# Side-chain replacements in a minibinder against a YgiT-type zinc finger protein

The surface this binder covers takes in an acidic N-terminal loop, a stretch of β-strand with exposed aromatic rings, and the start of a helix. It belongs to a bacterial YgiT-type zinc finger domain-containing protein, and the binder is a 94-residue miniprotein that meets it with strands and loops.

Target sequence: MTDQEQCAFCGNTHLTAKTTRYLHQAQGEMLIVEHVPCIECDFCGEQYFDVQVLKQIEADHQAINEHRKQPARFVKVAVDEFRAA

Starting binder sequence: SEQVVDITRDGSYTLTNDDGRVVEATLRDDVLTARVPDHRVAMILMPNGRRMSMPVAQRLELISPNTVAIDVDGNRVTAERRDGRFIVRLRRLN

Structure prediction before any mutation:
């Protein structure tokens, strides 16, 4: 999926279709979605997503939070606080 | 407040809200790009009906198949394809 002609930010015309790990955060909840398709600019690294893909992720996250869908797995996430000295 | 531009010709257009938020819209060859430069956000409406976005920790709203919206720093930016033209909106949320 490479029909975008130029990067919207740097203007470069070399963009590569790939998959990426996407972190979706809504209402203080986090969901990691693996293998999300995107188009990445080869020079600046910005990633562009089909909005229907992003909307599906949002719907899936809501379904998981409302217990209408089971996620593939859960992971532990360490939370730390920054302390100076 | 709300700023609206109705785009029927290729070119570049700027929307500025009363809080200083700027949206830059560009129409070229039936591709509409709406950018928020300060936040590196872009929404792209493609000729084949595809809609692309570069949201960083942003929430997308899909109002209809021809529309995409993103909330950025207290403003909602909306881009819509309608009957051979494009409508870009910048609306302050607070």
């Amino acid at each position: 999926m490479t029909d975008q002609e130029q990067c919207a930010f740097c203007g470069n015309t070399h963009l590569t279709a790939k998959t990426t790990r996407y972190l979706h955060q809504a209402q203080g909840e986090m969901l990691i979605v693996e293998h999300v398709p995107c188009i990445e600019c080869d020079f600046c690294g910005e990633q562009y997503f089909d909005v229907q893909v992003l909307k599906q992720i949002e719907a899936d996250h809501q379904a998981i939070n409302e217990h209408r869908k089971q996620p593939a797995r859960f992971v532990k996430v360490a939370v730390d606080e920054f302390r100076a000295a | 407040s709300e700023q609206v531009v109705d785009i029927t010709r290729d070119g570049s257009y700027t929307l500025t809200n009363d809080d200083g938020r700027v949206v830059e819209a560009t129409l070229r060859d039936d591709v509409l790009t709406a950018r928020v430069p300060d936040h590196r956000v872009a929404m792209i409406l493609m000729p084949n009906g595809r809609r692309m976005s570069m949201p960083v920790a942003q929430r997308l709203e899909l109002i209809s198949p021809n529309t995409v919206a993103i909330d950025v720093d207290g403003n909602r930016v909306t881009a819509e394809r309608r009957d051979g033209r494009f409508i870009v909106r910048l609306r302050r949320l607070n």

All structures and outcomes here are computed, and none has been confirmed by experiment. Each design is compared with its parent, the best design so far.

## R35Y/R40Y

Binder Arg35 grazes target Ala8, and binder Arg40 forms a salt bridge with target Glu46. With tyrosine at both positions, the design is a poorer predicted binder and has no reliable pose. Losing the salt bridge is a plausible cause, though the two replacements cannot be separated here.

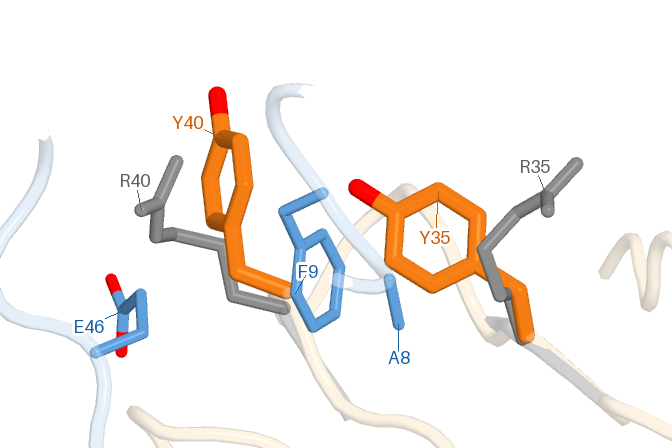
R35Y/R40Y laid onto the parent's pose, with old side chains gray, new ones orange, and target Ala8, Phe9 and Glu46 blue. The close-ups each come from a single predicted structure, whose polar contacts are dashed; a bond that most other predictions lack is treated as absent in the text.

## E61Q

Glu61, on binder strand 7, has no lasting contact with the target. Replacing it with glutamine leaves predicted binding essentially unchanged. The amide finds no partner either, so this charge seems unimportant.

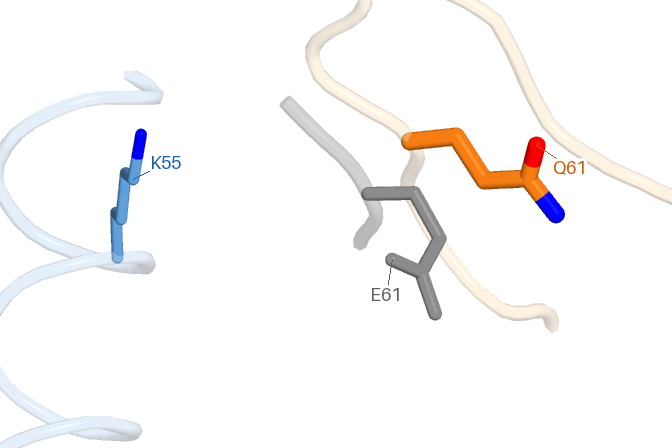
E61Q, shown with target Lys55.

## R59S

Serine replaces Arg59, a binder loop residue that only brushes target Glu58. The design comes out level with the parent. Ser59 makes no steady contact, suggesting that the opposite charges contribute little as a pair.

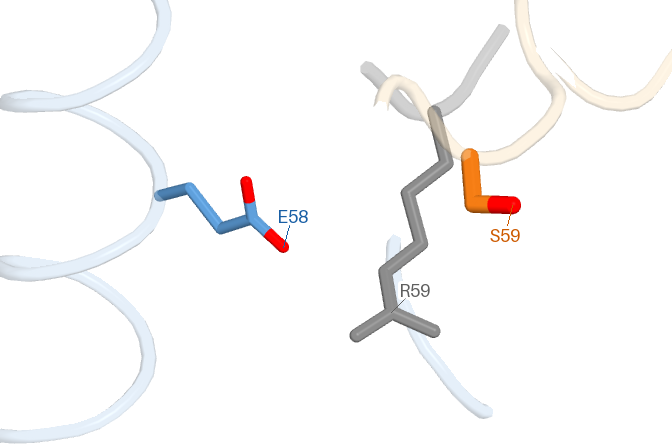
R59S, shown with target Glu58.

## I44L/E61S

Ile44, on binder strand 5, rests against target Tyr48 and becomes leucine, while the unengaged Glu61 becomes serine. Predicted binding is about the same. The pose is uncertain, however, so we cannot say that leucine reproduces the packing.

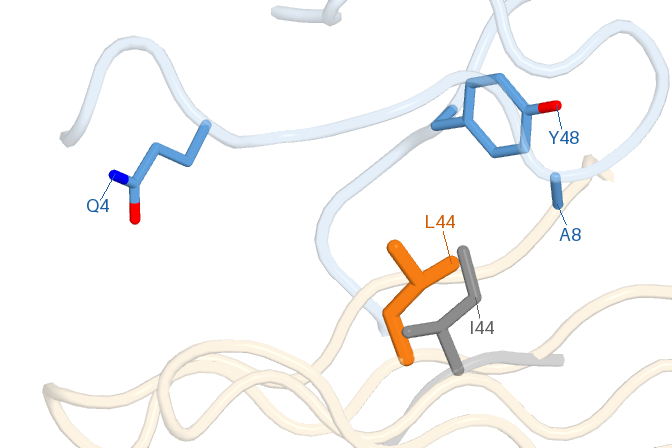
I44L with target Gln4, Ala8 and Tyr48.

## A42V/M52K

Binder Ala42 sits against target Phe9, and Met52, on binder strand 6, lies across target Ile39, Tyr48, Phe49 and Asp50. Changing them to valine and lysine is predicted to weaken binding. No dependable pose emerges. Valine may crowd the ring, lysine may bring a charge onto a largely nonpolar patch, or both.

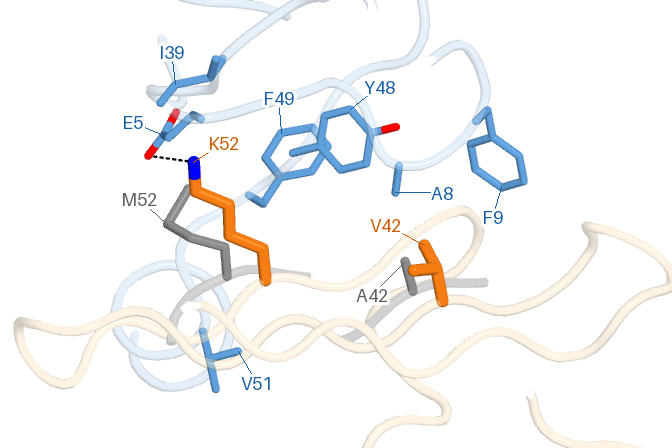
A42V/M52K with target residues including Phe9, Ile39, Tyr48 and Phe49.

## R40I

Isoleucine replaces binder Arg40, the strand 5 partner of target Glu46. This design comes out behind in the prediction and cannot be placed with confidence. Isoleucine generally suits a strand, so the missing charge and reach are the likelier problem.

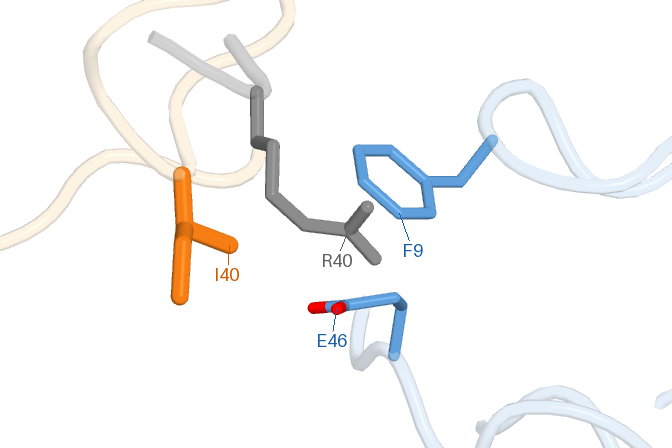
R40I with target Phe9 and Glu46.

## R40G

Glycine at the same position removes the whole side chain that pairs with target Glu46. The result is a poorer predicted binder with an unsettled pose. Tyrosine, isoleucine and glycine differ widely in size, but none can form a salt bridge, which suggests a common cause.

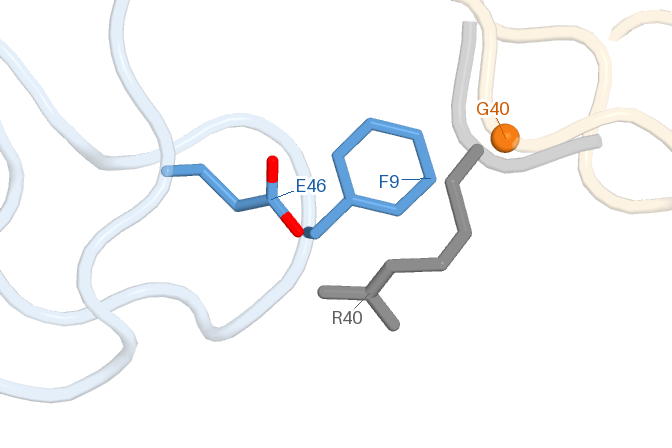
R40G with target Phe9 and Glu46.

## M54F/L60F

Two binder loop residues become phenylalanine. Met54 touches target Phe9, Glu46 and Tyr48, while Leu60 meets target Val51 and Leu54 and makes a backbone hydrogen bond to Lys55. Together the replacements are predicted to weaken binding, and the starting design remains the parent. There is no trustworthy pose to inspect. A rigid ring may fit badly where flexible methionine lies, but either replacement could be responsible.

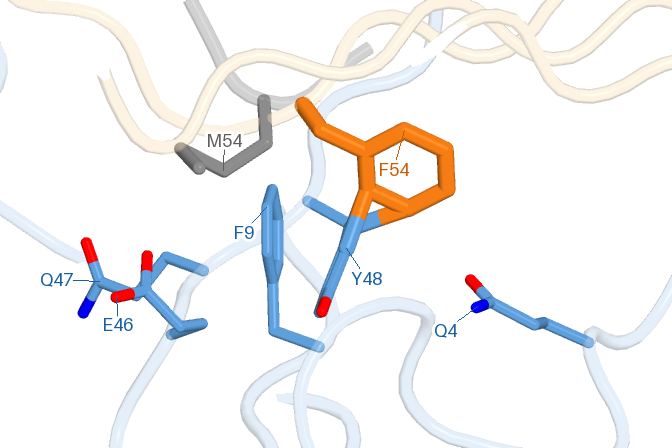
M54F with target residues including Phe9, Glu46 and Tyr48.

## R28T

Threonine replaces Arg28, which lightly touches target Gln6 from binder strand 3. The prediction hardly moves. Thr28 has no steady partner, and binder Met46 settles against target Gln4, apparently with little net effect.

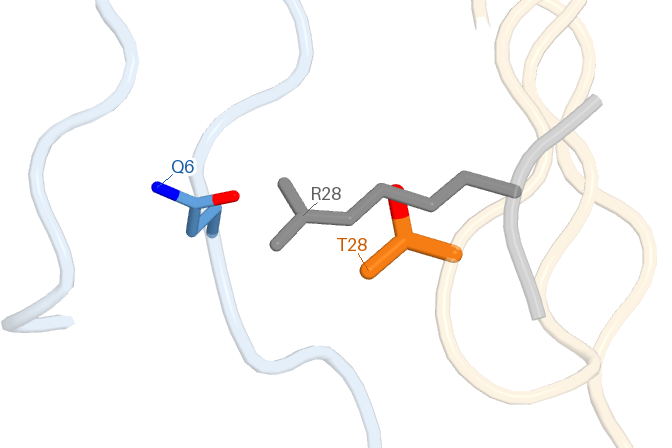
R28T, shown with target Gln6.

## M46F

Met46, on binder strand 5, only skims target Asp3 and Gln4. With phenylalanine here, the design is a better predicted binder and becomes the parent. The ring lies against both residues, and binder Arg35 gains a hydrogen bond to the backbone of target Ala8. Firmer engagement of the N-terminal loop probably explains the gain.

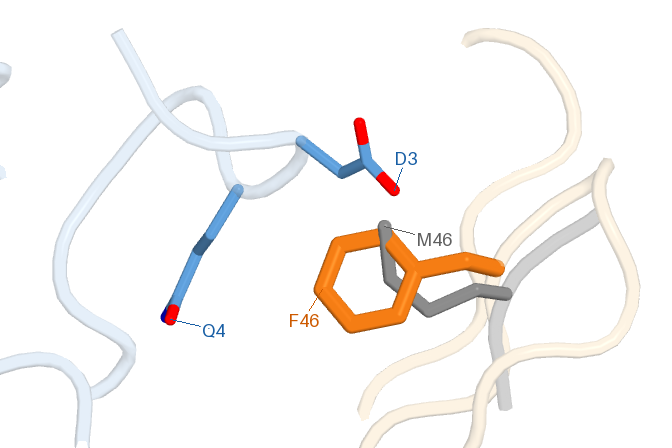
M46F with target Asp3 and Gln4.

## M52N

Asparagine replaces binder Met52, which spans target Ile39, Tyr48, Phe49 and Asp50. The design comes out far behind in the prediction, without a reliable pose. A short polar amide presumably cannot cover this patch as methionine does, a reading that also fits the earlier lysine design.

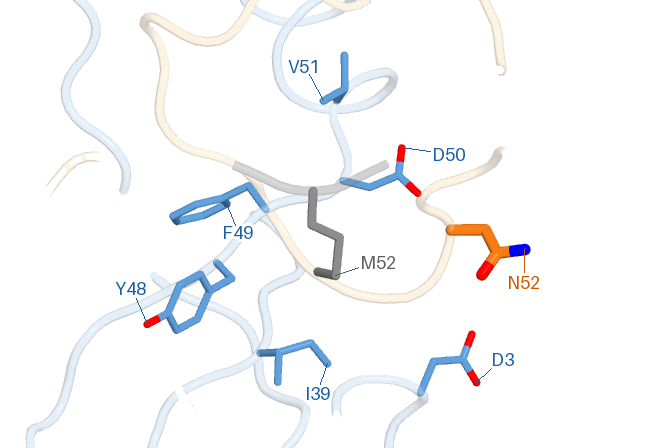
M52N laid onto the parent's pose, with target residues including Ile39, Tyr48, Phe49 and Asp50.

## R50H

Arg50, on binder strand 6, forms a salt bridge with target Asp50. Histidine in its place is predicted to weaken binding greatly. The pose is uncertain, but histidine is shorter and mostly neutral, so it is unlikely to maintain that pairing.

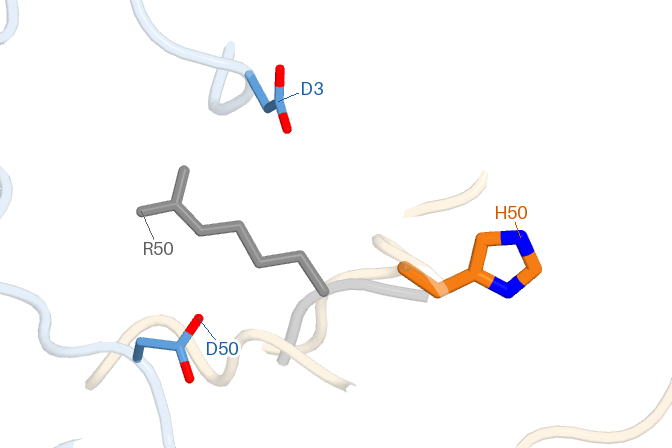
R50H laid onto the parent's pose, with target Asp3 and Asp50.

## T33F

Phenylalanine replaces Thr33 on binder strand 4, which in this parent just reaches target Ala8. The two designs are about even in the prediction, and the parent stays. The ring covers target Gln6 and Ala8, but binder Arg28 loses a hydrogen bond to Gln6, so gain and loss may cancel.

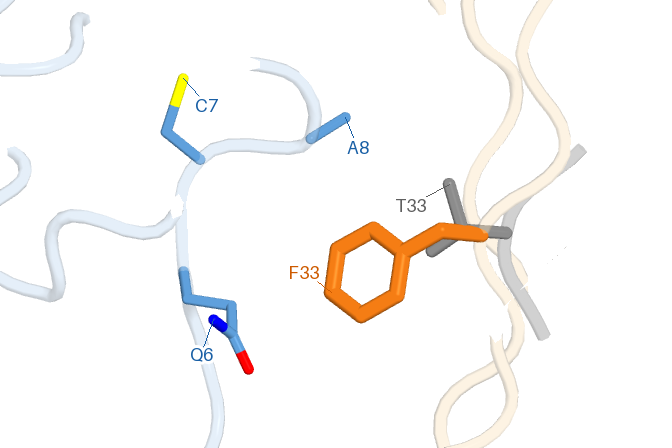
T33F with target Gln6, Cys7 and Ala8.

## R40L/M54Q

Binder Arg40, which now leans on target Phe9 as well as pairing with Glu46, becomes leucine. Binder Met54, against target Phe9, Glu46 and Tyr48, becomes glutamine. This is a much poorer predicted binder, with no well-defined pose. The loss agrees with the other Arg40 replacements, although glutamine's share is unknown.

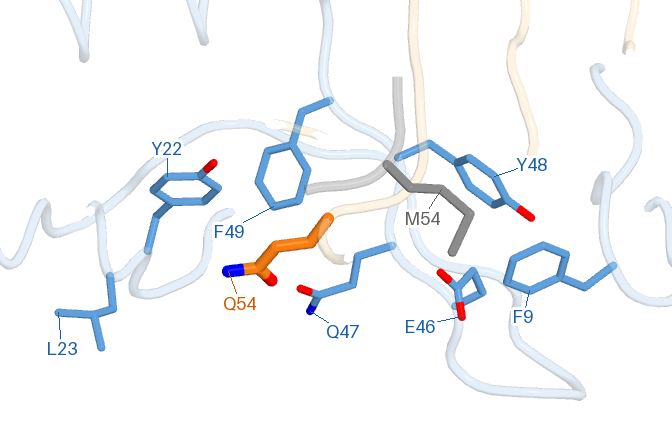
M54Q with target residues including Phe9, Glu46 and Tyr48.

## F46S/N48S

Serine replaces both binder Phe46, which lies against target Asp3 and Gln4, and binder Asn48, a loop residue that grazes Asp3. The design comes out far ahead in the prediction and becomes the parent.

Both serines hydrogen-bond to target Asp3, with Ser48 also using its backbone, and the pose shifts. Binder Arg50 gives up its salt bridge with target Asp50 and takes over from binder Arg51 the backbone pairing and packing with target Val51. Arg51 moves onto target Tyr48, as though the strand had slipped by one residue.

Small hydroxyl groups suit an exposed carboxylate, so phenylalanine and the serines may be different ways of holding the same loop. Neither serine can be credited alone, and the shifted pose may supply part of the gain.

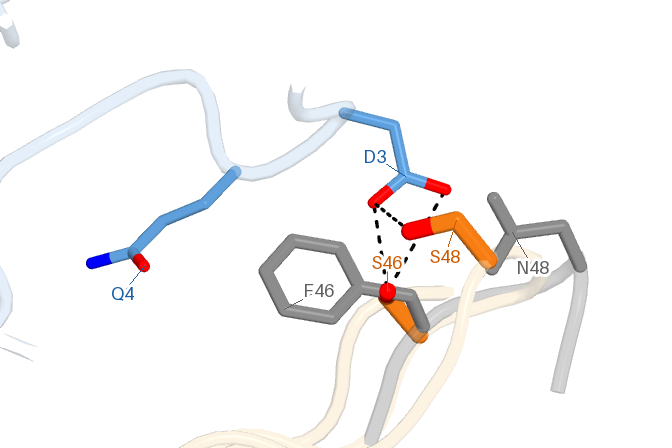
F46S/N48S with target Asp3 and Gln4.

## V56R

Arginine replaces Val56, a binder loop residue with no steady target contact in the parent. Predicted binding is much the same, and the replacement is not kept. Arg56 also lacks a partner. Elsewhere, among other rearrangements, binder Arg28 gains a salt bridge with target Glu5 and binder Ser53 loses hydrogen bonds to target Glu46 and Gln47, with no evident net benefit.

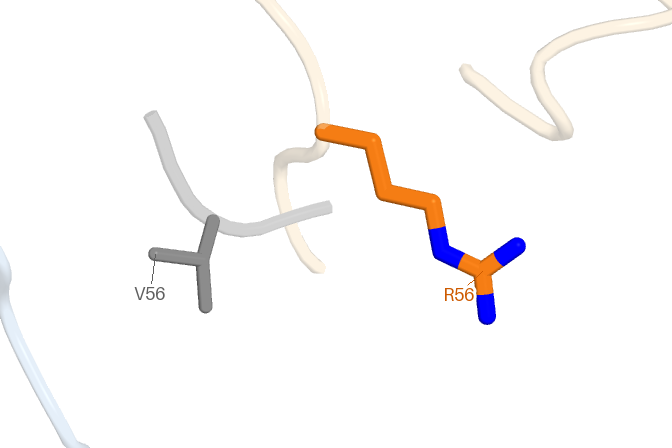
V56R with the parent laid onto the new pose and no target residue near enough to draw.

## L60F

Binder Leu60 rests on Leu54 and Lys55 of the target helix, with a backbone hydrogen bond to Lys55. Phenylalanine here is predicted to strengthen binding and is carried forward. The hydrogen bond goes, but the ring touches target Val51 as well as Leu54 and Lys55. Binder Met52 also reaches Val51 and binder Arg28 pairs with target Glu5, while binder Arg35 and Met54 lose some packing.

The larger side chain probably covers the nonpolar helix face more fully. This casts suspicion on M54F in the earlier M54F/L60F design, although that design had a different parent.

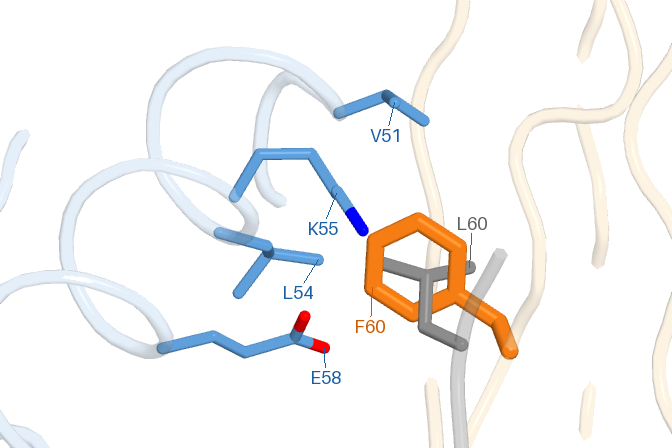
L60F with target Val51, Leu54, Lys55 and Glu58.

## M46S/N48S/L60F

The best design overall carries these three replacements relative to the start. It is a far better predicted binder, and its interface is modelled with confidence.

Final binder sequence: SEQVVDITRDGSYTLTNDDGRVVEATLRDDVLTARVPDHRVAMILSPSGRRMSMPVAQRFELISPNTVAIDVDGNRVTAERRDGRFIVRLRRLN

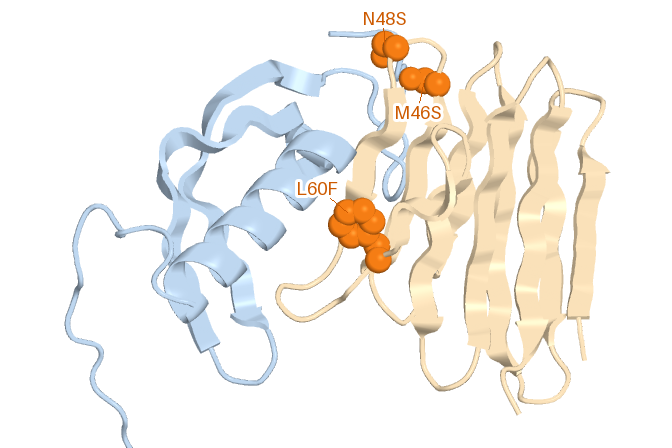
The whole final complex, with the target pale blue, the binder pale orange and the side chains of M46S/N48S/L60F as orange spheres.

## What this target wants from a binder

The predictions favor a binder strand that pairs backbone to backbone with target Phe49 and Val51 while long side chains cover the nearby nonpolar surface. In the final design, binder Arg50 and Met52 supply the pairing, Arg51 lies over target Ile39, Tyr48 and Phe49, and Met52 meets target Val51 and Leu54.

Around that strand, they favor small hydrogen-bond donors at binder positions 46 and 48 together, facing target Asp3, and an aromatic ring at position 60 against the helix. Position 40 does best as arginine, which reaches both Glu46 and Phe9 of the target.

They argue against removing Arg40 and, at least in the earlier pose, against a polar residue at position 52 or histidine at 50. Replacing binder Ala42 or Met54 calls for caution, though both were changed only in pairs. The replacements tried at binder positions 28, 33, 44, 56, 59 and 61 make little predicted difference.